# Mutating an antibody Fv against a peptidoglycan binding-like domain

The target is a peptidoglycan binding-like domain-containing protein.

Target sequence: MLSLGDSGPEVSELQSRLLRIPDVYAGGSVNGQYDQSLASAVARFQLWYGIRGDEDGVYGDDTRRDLESRTRDLESGT

Starting Fv, numbered sequentially along each chain: VH: QVQLVQSGAEVKKPGASVKVSCKAFGYTFTDYLMHWVRQAPGQGLEWVGWIKPDNGGTRYAQKFQGRVTMTRDTSISTAYMELSRLRSDDTAVYYCARSESGRSLYFDSWGQGTMVTVSS VL: DIQMTQSPSSVSASVGDRVTIACQASQYISDYLNWYQQRPGKAPQLLIYAASNLQSGVPSRFSGSGSGTDFTLTINSLQPEDFATYYCQQTYSAPLTFGGGTKLEIK

Predicted structure:
């Protein structure tokens, strides 16, 4: 679970994956900081893709599972 | 032909609950989100929330959180919206509307609406 | 919440006229803006999605434009059946929100 105020490589991975989803995190940075901009992008992903179970703007298991299924590694996604 | 058919008009007293149904025809019910939107007499449109019929997941506008429950029965392709602790300002036409999941949540099919009147 | 402001709130026009309806978002919504038509006593119907895409079956006299915060719906060569109320809707952030509506009256 990642949320506002968290930092580190797991946050960077989240940011990288969201940048692959059209328009969810447009202009976003892969800086490893879970700021308000990232929280808003996670909430937008949850809204658009019908994610249940996770708190709005919180990267929990349901959100991670769906995002990871849409954003396979470069060798699988190109 | 896609069609959404809603249950009939309801008259309720303040404090009661109402449950409106929306039966889907002409498409795979579990492939689309079902939204609920209300319109008070002479007023604009207000989004209540959506349900994801394949797994029952829901999202409610914060204004309705704690008073609304959306459910579905996939065996009869029917979505439900229940609103509790009714007040006079809940008087409105309640619509169901479907959308695809994705970047653009546009409501390409609407039910005919269900008038809910809350009066003492 | 993203507030959607429509203008004008009503307009009166003649058959054959060109009508433009404006919708402004209180914050950036990219092009995630839809337009609906609601005839009296009927459910809304989708006209335009993602700011400028015409829904199947909608006459080509309808068009949409805009991005960011400022959007327009244009009806060219107004017809009698276009008497209705028009709503914009943003889908960029929850809660999904609609404009207050523009009532179009035919002279």
């Amino acid at each position: 679970m990642l949320s506002l105020g968290d930092s580190g490589p797991e946050v960077s991975e989240l940011q990288s994956r969201l940048l692959r989803i059209p328009d969810v995190y447009a202009g976003g940075s892969v800086n490893g900081q879970y700021d308000q901009s990232l929280a808003s992008a996670v909430a937008r992903f949850q809204l658009w893709y019908g994610i249940r179970g996770d708190e709005d703007g919180v990267y929990g298991d349901d959100t991670r599972r769906d995002l990871e299924s849409r954003t396979r590694d470069l060798e699988s996604g190109t | 032909q896609v069609q959404l058919v809603q249950s009939g008009a309801e008259v309720k007293k303040p404090g009661a609950s109402v449950k409106v149904s929306c039966k889907a025809f002409g498409y795979t019910f579990t492939d689309y989100l079902m939204h609920w939107v209300r319109q008070a007499p002479g007023q604009g449109l207000e989004w209540v929330g959506w349900i994801k019929p394949d797994n029952g997941g829901t999202r409610y506008a914060q204004k309705f959180q704690g008073r609304v429950t959306m459910t579905r029965d996939t065996s009869i392709s029917t979505a439900y919206m229940e609103l509790s602790r009714l007040r006079s300002d809940d008087t409105a036409v309640y619509y169901c509307a479907r959308s695809e999941s994705g970047r653009s949540l546009y409501f390409d099919s609407w039910g005919q609406g269900t008038m809910v009147t809350v009066s003492s | 919440d993203i507030q959607m402001t429509q203008s004008p709130s009503s307009v009166s026009a003649s058959v054959g006229d060109r009508v433009t309806i404006a919708c402004q978002a209180s914050q950036y919504i990219s092009d995630y803006l839809n337009w609906y038509q609601q005839r009296p006593g009927k459910a809304p119907q989708l006209l335009i999605y993602a700011a400028s895409n015409l829904q199947s079956g909608v006459p080509s006299r309808f068009s949409g434009s805009g991005s960011g915060t400022d959007f327009t719906l244009t009806i060219n060569s107004l017809q009698p059946e276009d008497f209705a109320t028009y709503y914009c809707q943003q889908t960029y952030s929850a809660p999904l929100t609609f404009g207050g509506g523009t009532k179009l009256e035919i002279k």

All structures and binding changes described here are a computational model's predictions, not experimental observations.

Variant 1. Heavy L33F, in CDR-H1, is predicted to be helpful. The leucine has no steady contact with the target, whereas the phenylalanine lies against target W48 and Y49 at the end of a helix and G50 just beyond it. The larger, flat side chain probably fills space that leucine leaves open. Light S93 loses a hydrogen bond to target R44, but the net change is favorable, and this variant becomes the parent.

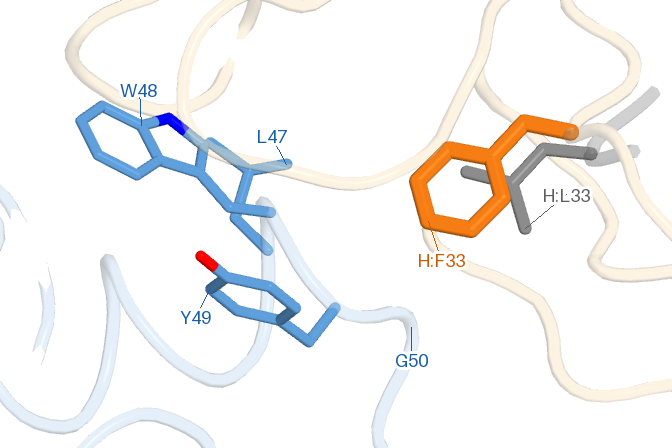
Heavy L33F beside target L47, W48, Y49 and G50, with the old side chain gray, the new one orange and target residues blue. Each close-up shows one of several predicted models, with close polar atoms joined by dashes; a bond that most other predictions lack is treated as absent in the text.

Variant 2. In CDR-H3, heavy R103P is predicted to be helpful. Arginine and proline both rest against target W48, but the proline adds a hydrogen bond to it through the backbone. Because proline restricts backbone rotation, it may hold the loop in a shape that suits the tryptophan. The mutation is carried forward.

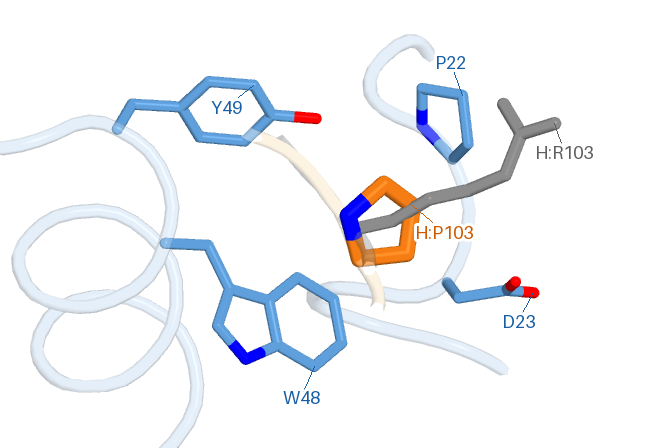
Heavy R103P with target P22, D23, W48 and Y49.

Variant 3. The pair heavy G102L/light T91I, in CDR-H3 and CDR-L3, is predicted to be harmful. Heavy 102 trades a backbone-to-backbone hydrogen bond with target W48 for packing against target Y49. Heavy S101 also loses contact with that tyrosine, and heavy P103 loses its bond to the tryptophan. Light 91 keeps its backbone bond to target W48. The disturbance centers on the heavy loop, but this pair alone cannot assign blame, and neither mutation is kept.

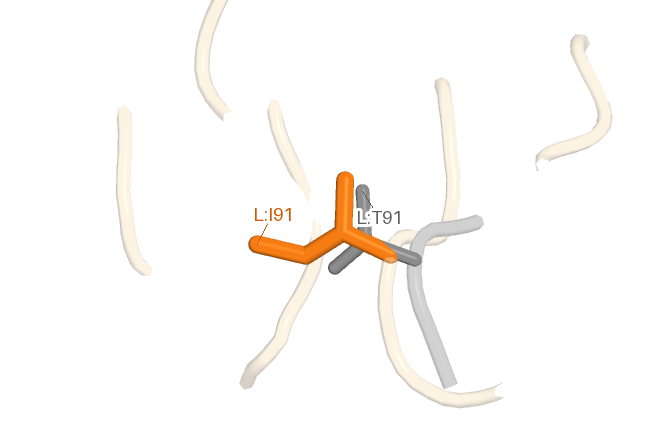
Light T91I, with no target residue near enough to be drawn.

Variant 4. Heavy L105M, in CDR-H3, is predicted to be harmless, with no gain. Methionine covers target L47 and W48 as leucine does, although heavy R59 slips off target L47. A flexible hydrophobic side chain of similar size seems to serve equally well against this face of the helix. The parent keeps leucine.

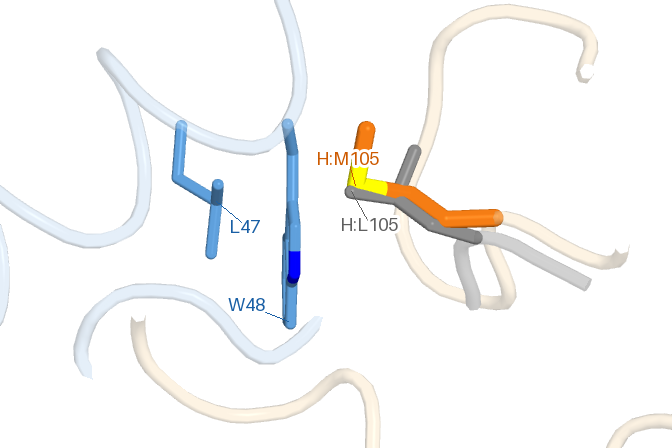
Heavy L105M next to target L47 and W48.

Variant 5. On its own, heavy G102L is predicted to be harmful. Leucine touches target W48 and Y49, but the glycine's backbone bond disappears, along with the contacts of heavy F33 with target W48 and heavy S101 with target Y49, and the hydrogen bond from heavy P103. New bonds from heavy R59 to the target A43 backbone and from light S93 to target R44 do not compensate. A bulky hydrophobic group here probably unsettles its neighbors, and the mutation is dropped.

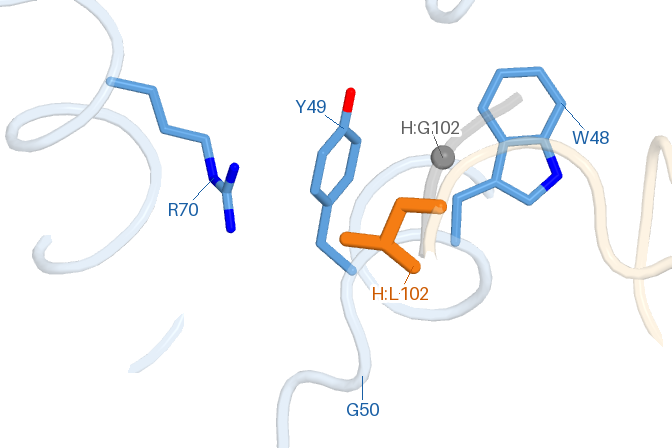
Heavy G102L among target W48, Y49, G50 and R70.

Variant 6. At the same position, heavy G102D is predicted to be neutral. Aspartate only grazes target W48 and also gives up the backbone bond, while heavy S101 leaves target Y49. Meanwhile, light Y92 gains packing against target W48, and light S93 bonds to target R44. Losing the glycine's bond therefore need not be costly, perhaps because a smaller, polar replacement lets other contacts make up for it. The parent is unchanged.

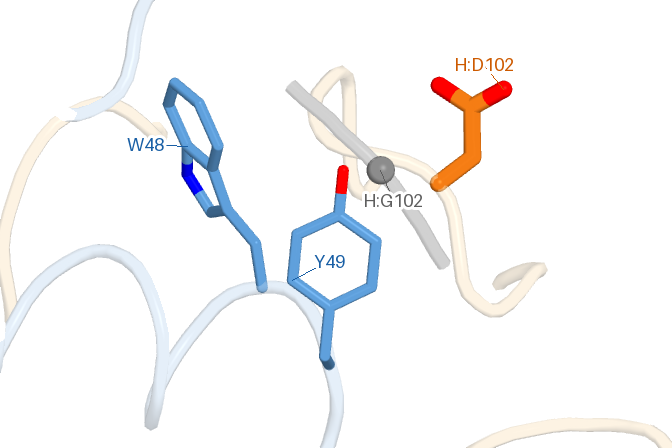
Heavy G102D with target W48 and Y49.

Variant 7. Light T91S is predicted to be harmless, leaving binding about level with the parent. Both residues form a hydrogen bond to target W48 through the backbone, as isoleucine does in variant 3. A main-chain contact plausibly has little need for threonine's extra methyl group. With nothing gained, threonine stays.

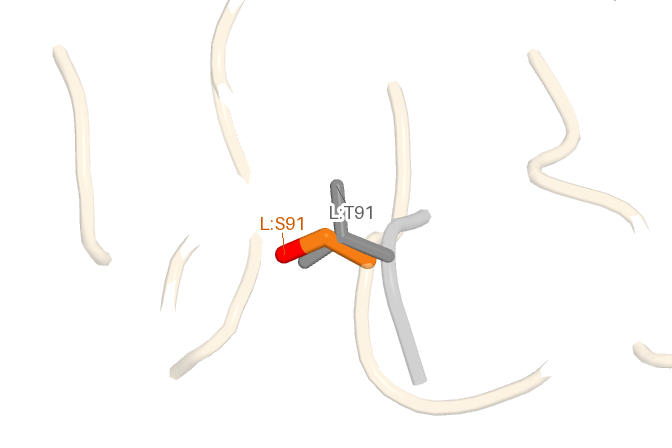
Light T91S, with no target residue within drawing range.

Variant 8. Heavy S104G, in CDR-H3, is predicted to be helpful. Serine has no steady target contact, and glycine merely brushes target W48. Heavy S101 also loses its packing against target Y49, and heavy P103 its bond to target W48, so the contacts do not explain the gain. Glycine may allow a backbone shape that is less comfortable for serine. This variant becomes the parent.

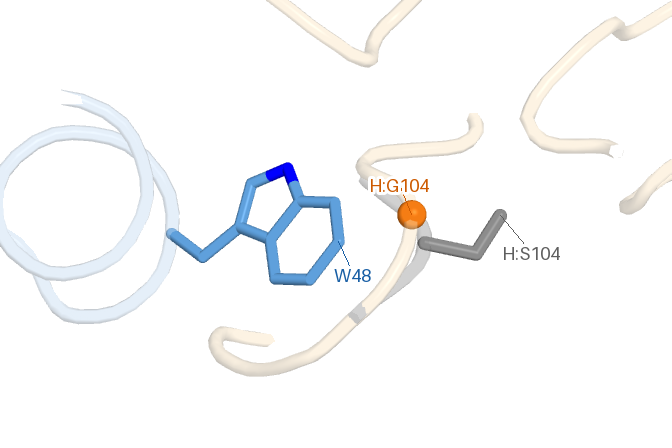
Heavy S104G near target W48.

Variant 9. The mutation heavy L105W is predicted to be very harmful. Tryptophan still lies against target L47 and W48 and even adds a hydrogen bond to the latter's backbone. However, heavy F33 loses contact with target W48, and light L96 with target L47. Since methionine is tolerated here, the likely problem is size: the double ring may crowd out neighbors that grip the same two residues. Leucine is retained.

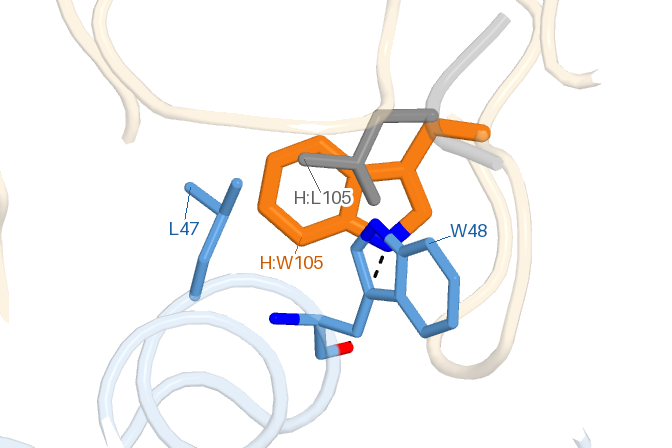
Heavy L105W against target L47 and W48.

Variant 10. Together, heavy F33Y/light Y32F, in CDR-H1 and CDR-L1, are predicted to be strongly harmful. In the parent, heavy F33 meets target W48, Y49 and G50, while light Y32 lies against target D23 and W48 and hydrogen-bonds to the aspartate. The variant cannot be placed reliably on the target, so its contacts are unknown. Adding a hydroxyl to one ring could crowd a snug site, and removing it from the other could cost a bond, but the effects cannot be separated. Both mutations are discarded.

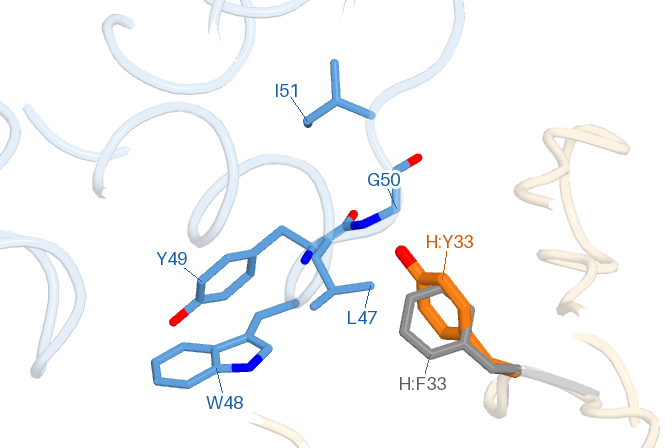
Heavy F33Y, overlaid on the parent's pose, with target L47, W48, Y49, G50 and I51.

Variant 11. Heavy S101I/light Y32I, in CDR-H3 and CDR-L1, is predicted to be helpful. Where heavy S101 only skims target W48, isoleucine settles against target Y49. Light I32 keeps contact with target W48 but gives up the tyrosine's packing and hydrogen bond with target D23, and light Y92 gains a bond to target R44. Hydrophobic cover of the two target aromatics may be worth more than the lost polar contact, though neither mutation can be credited alone. Both enter the parent.

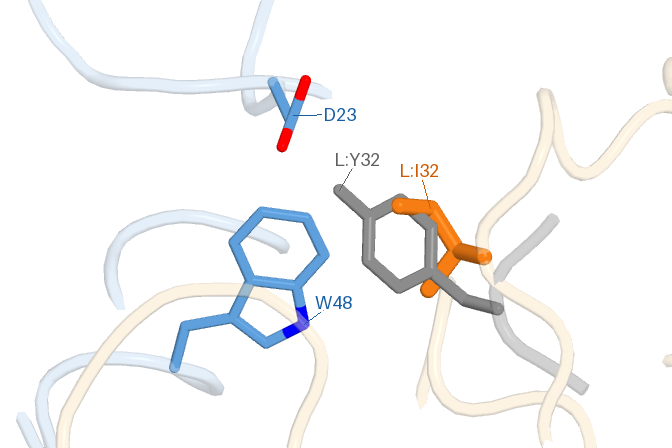
Light Y32I with target D23 and W48.

Variant 12. In CDR-L3, light Y92Q is predicted to be harmful. Tyrosine both packs against target R44 and hydrogen-bonds to it, whereas glutamine keeps only the packing. An aromatic ring offers arginine a broad, electron-rich face, so losing the ring may matter as much as losing the bond, or more. The parent keeps tyrosine.

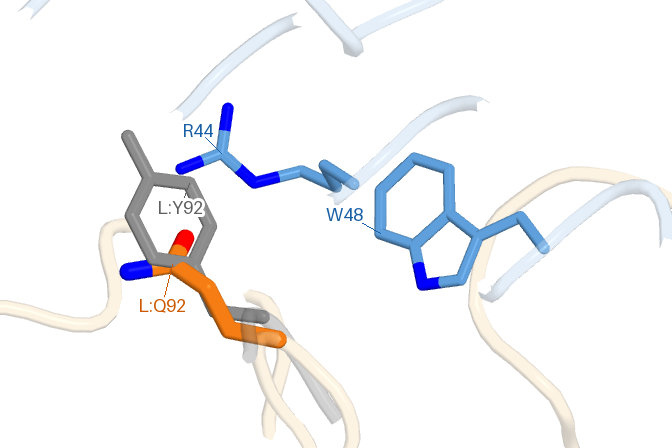
Light Y92Q beside target R44 and W48.

Variant 13. Heavy F33I is predicted to be harmful. Packing across target W48, Y49 and G50 shrinks to glancing contact with W48 and G50. Like the starting leucine, isoleucine is hydrophobic but apparently lacks the reach and flat shape to cover the end of the helix. Phenylalanine stays.

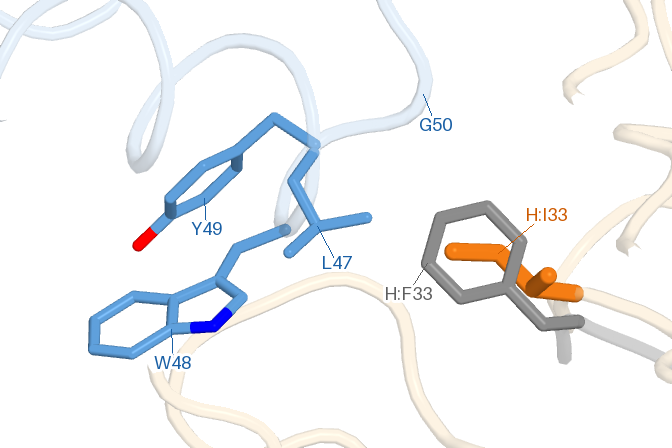
Heavy F33I facing target L47, W48, Y49 and G50.

Variant 14. With heavy F33D, the change is predicted to be very harmful. Aspartate makes no lasting target contact, and heavy W50 loses a hydrogen bond to the backbone of target L47. A short, charged side chain offers little to this largely nonpolar patch and is costly to shield from water, which may be why it fares worse than isoleucine. It is not kept.

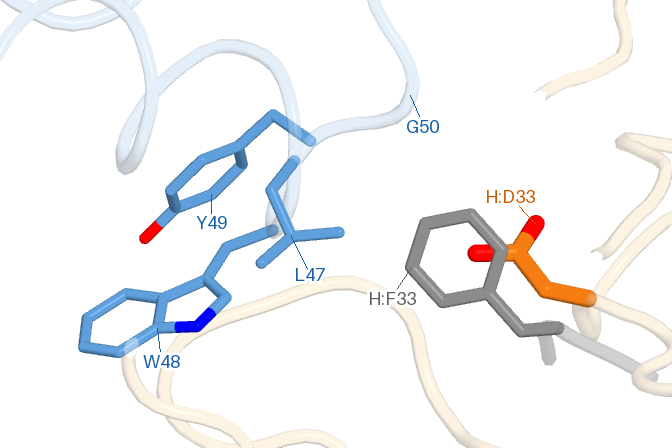
Heavy F33D with target L47, W48, Y49 and G50.

Variant 15. Light S93D, in CDR-L3, is predicted to be neutral. Serine has only a faint contact with target L47, while aspartate forms a salt bridge with target R44. The attraction may be offset by the cost of stripping water from both charges, as often happens near the edge of an interface. The parent remains as it is.

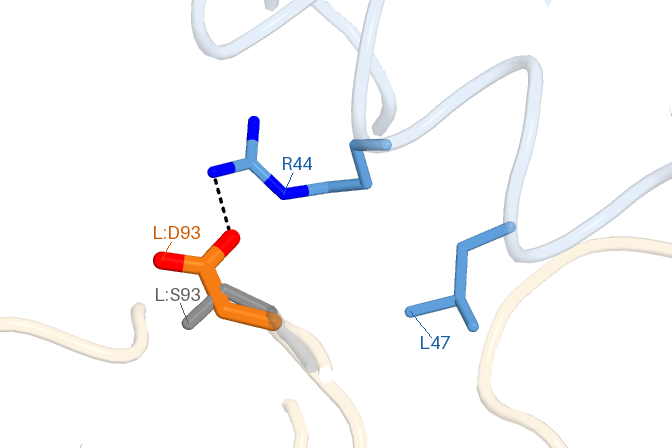
Light S93D near target R44 and L47.

Variant 16. At the same site, light S93F is predicted to be harmless but brings no benefit. The ring makes only slight contact with target S40, R44 and L47. Heavy W50 loses its packing against target L47, and light Y92 its bond to target R44, without evident cost. This suggests that light 93 is permissive, and that the bond alone does not account for the value of light Y92. Serine is retained.

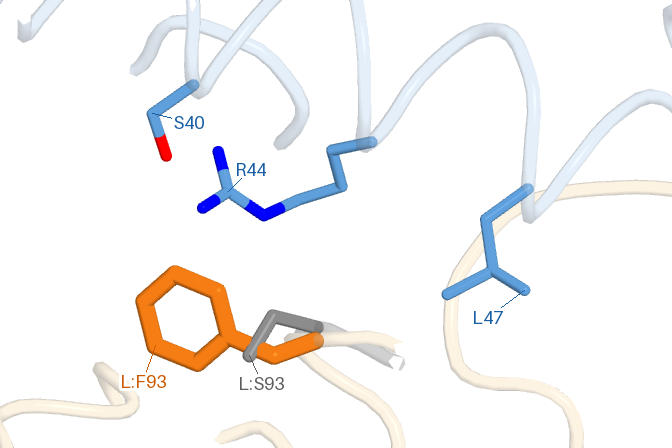
Light S93F with target S40, R44 and L47.

Variant 17. Heavy G102Y is predicted to be severely harmful. Tyrosine reaches a target loop, lying against P22 and hydrogen-bonding to D23. In exchange, the backbone bond to target W48 is lost, as is the bond from heavy W50 to the target L47 backbone. Accommodating the large ring probably shifts the antibody's seat on the helix. The parent keeps glycine.

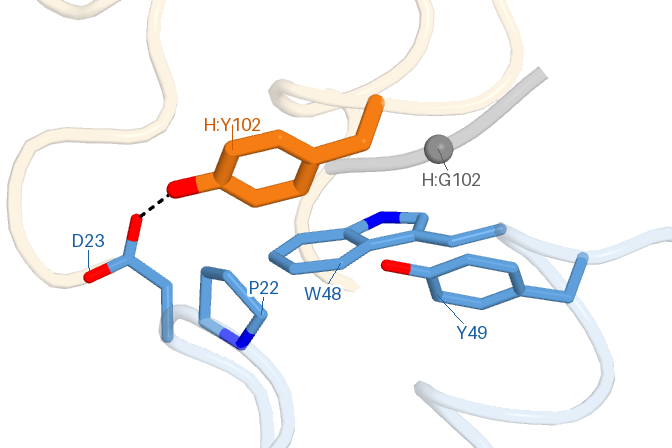
Heavy G102Y among target P22, D23, W48 and Y49.

The best design overall is variant 11, which carries heavy L33F/S101I/R103P/S104G and light Y32I. It is predicted to bind far better than the starting Fv, and its interface is modelled with confidence.

Final sequence: VH: QVQLVQSGAEVKKPGASVKVSCKAFGYTFTDYFMHWVRQAPGQGLEWVGWIKPDNGGTRYAQKFQGRVTMTRDTSISTAYMELSRLRSDDTAVYYCARSEIGPGLYFDSWGQGTMVTVSS VL: DIQMTQSPSSVSASVGDRVTIACQASQYISDILNWYQQRPGKAPQLLIYAASNLQSGVPSRFSGSGSGTDFTLTINSLQPEDFATYYCQQTYSAPLTFGGGTKLEIK

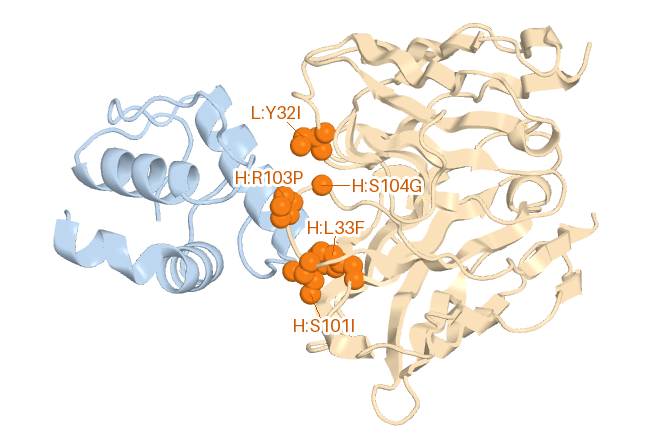
The whole final complex, with the target pale blue, the binder pale orange and side chains that differ from the start as orange spheres.

The predictions favor a binder that surrounds target L47, W48 and Y49 with well-fitted hydrophobic side chains. Heavy 33 does best with phenylalanine, and heavy 105 with a medium-sized residue such as leucine or methionine. Isoleucines at heavy 101 and light 32, favorable as a pair, cover target Y49 and W48, while heavy W50 and light A94 meet target L47. In CDR-H3, the preference for heavy P103 and G104 suggests that loop shape matters too, and heavy 102 suits glycine, with aspartate tolerated.

Polar contacts frame this core. Heavy G102 and light T91 bond to target W48 through their backbones, heavy T58 does the same with target R52, and heavy R59 pairs with target D56. Against target R44, tyrosine is favored over glutamine at light 92, whereas light 93 accepts quite different side chains.

The predictions disfavor aliphatic or acidic residues at heavy 33, leucine or tyrosine at heavy 102, tryptophan at heavy 105, and the combination heavy F33Y/light Y32F. An added hydrogen bond or salt bridge is not in itself expected to improve binding, least of all when it disturbs the fit around target L47 and W48.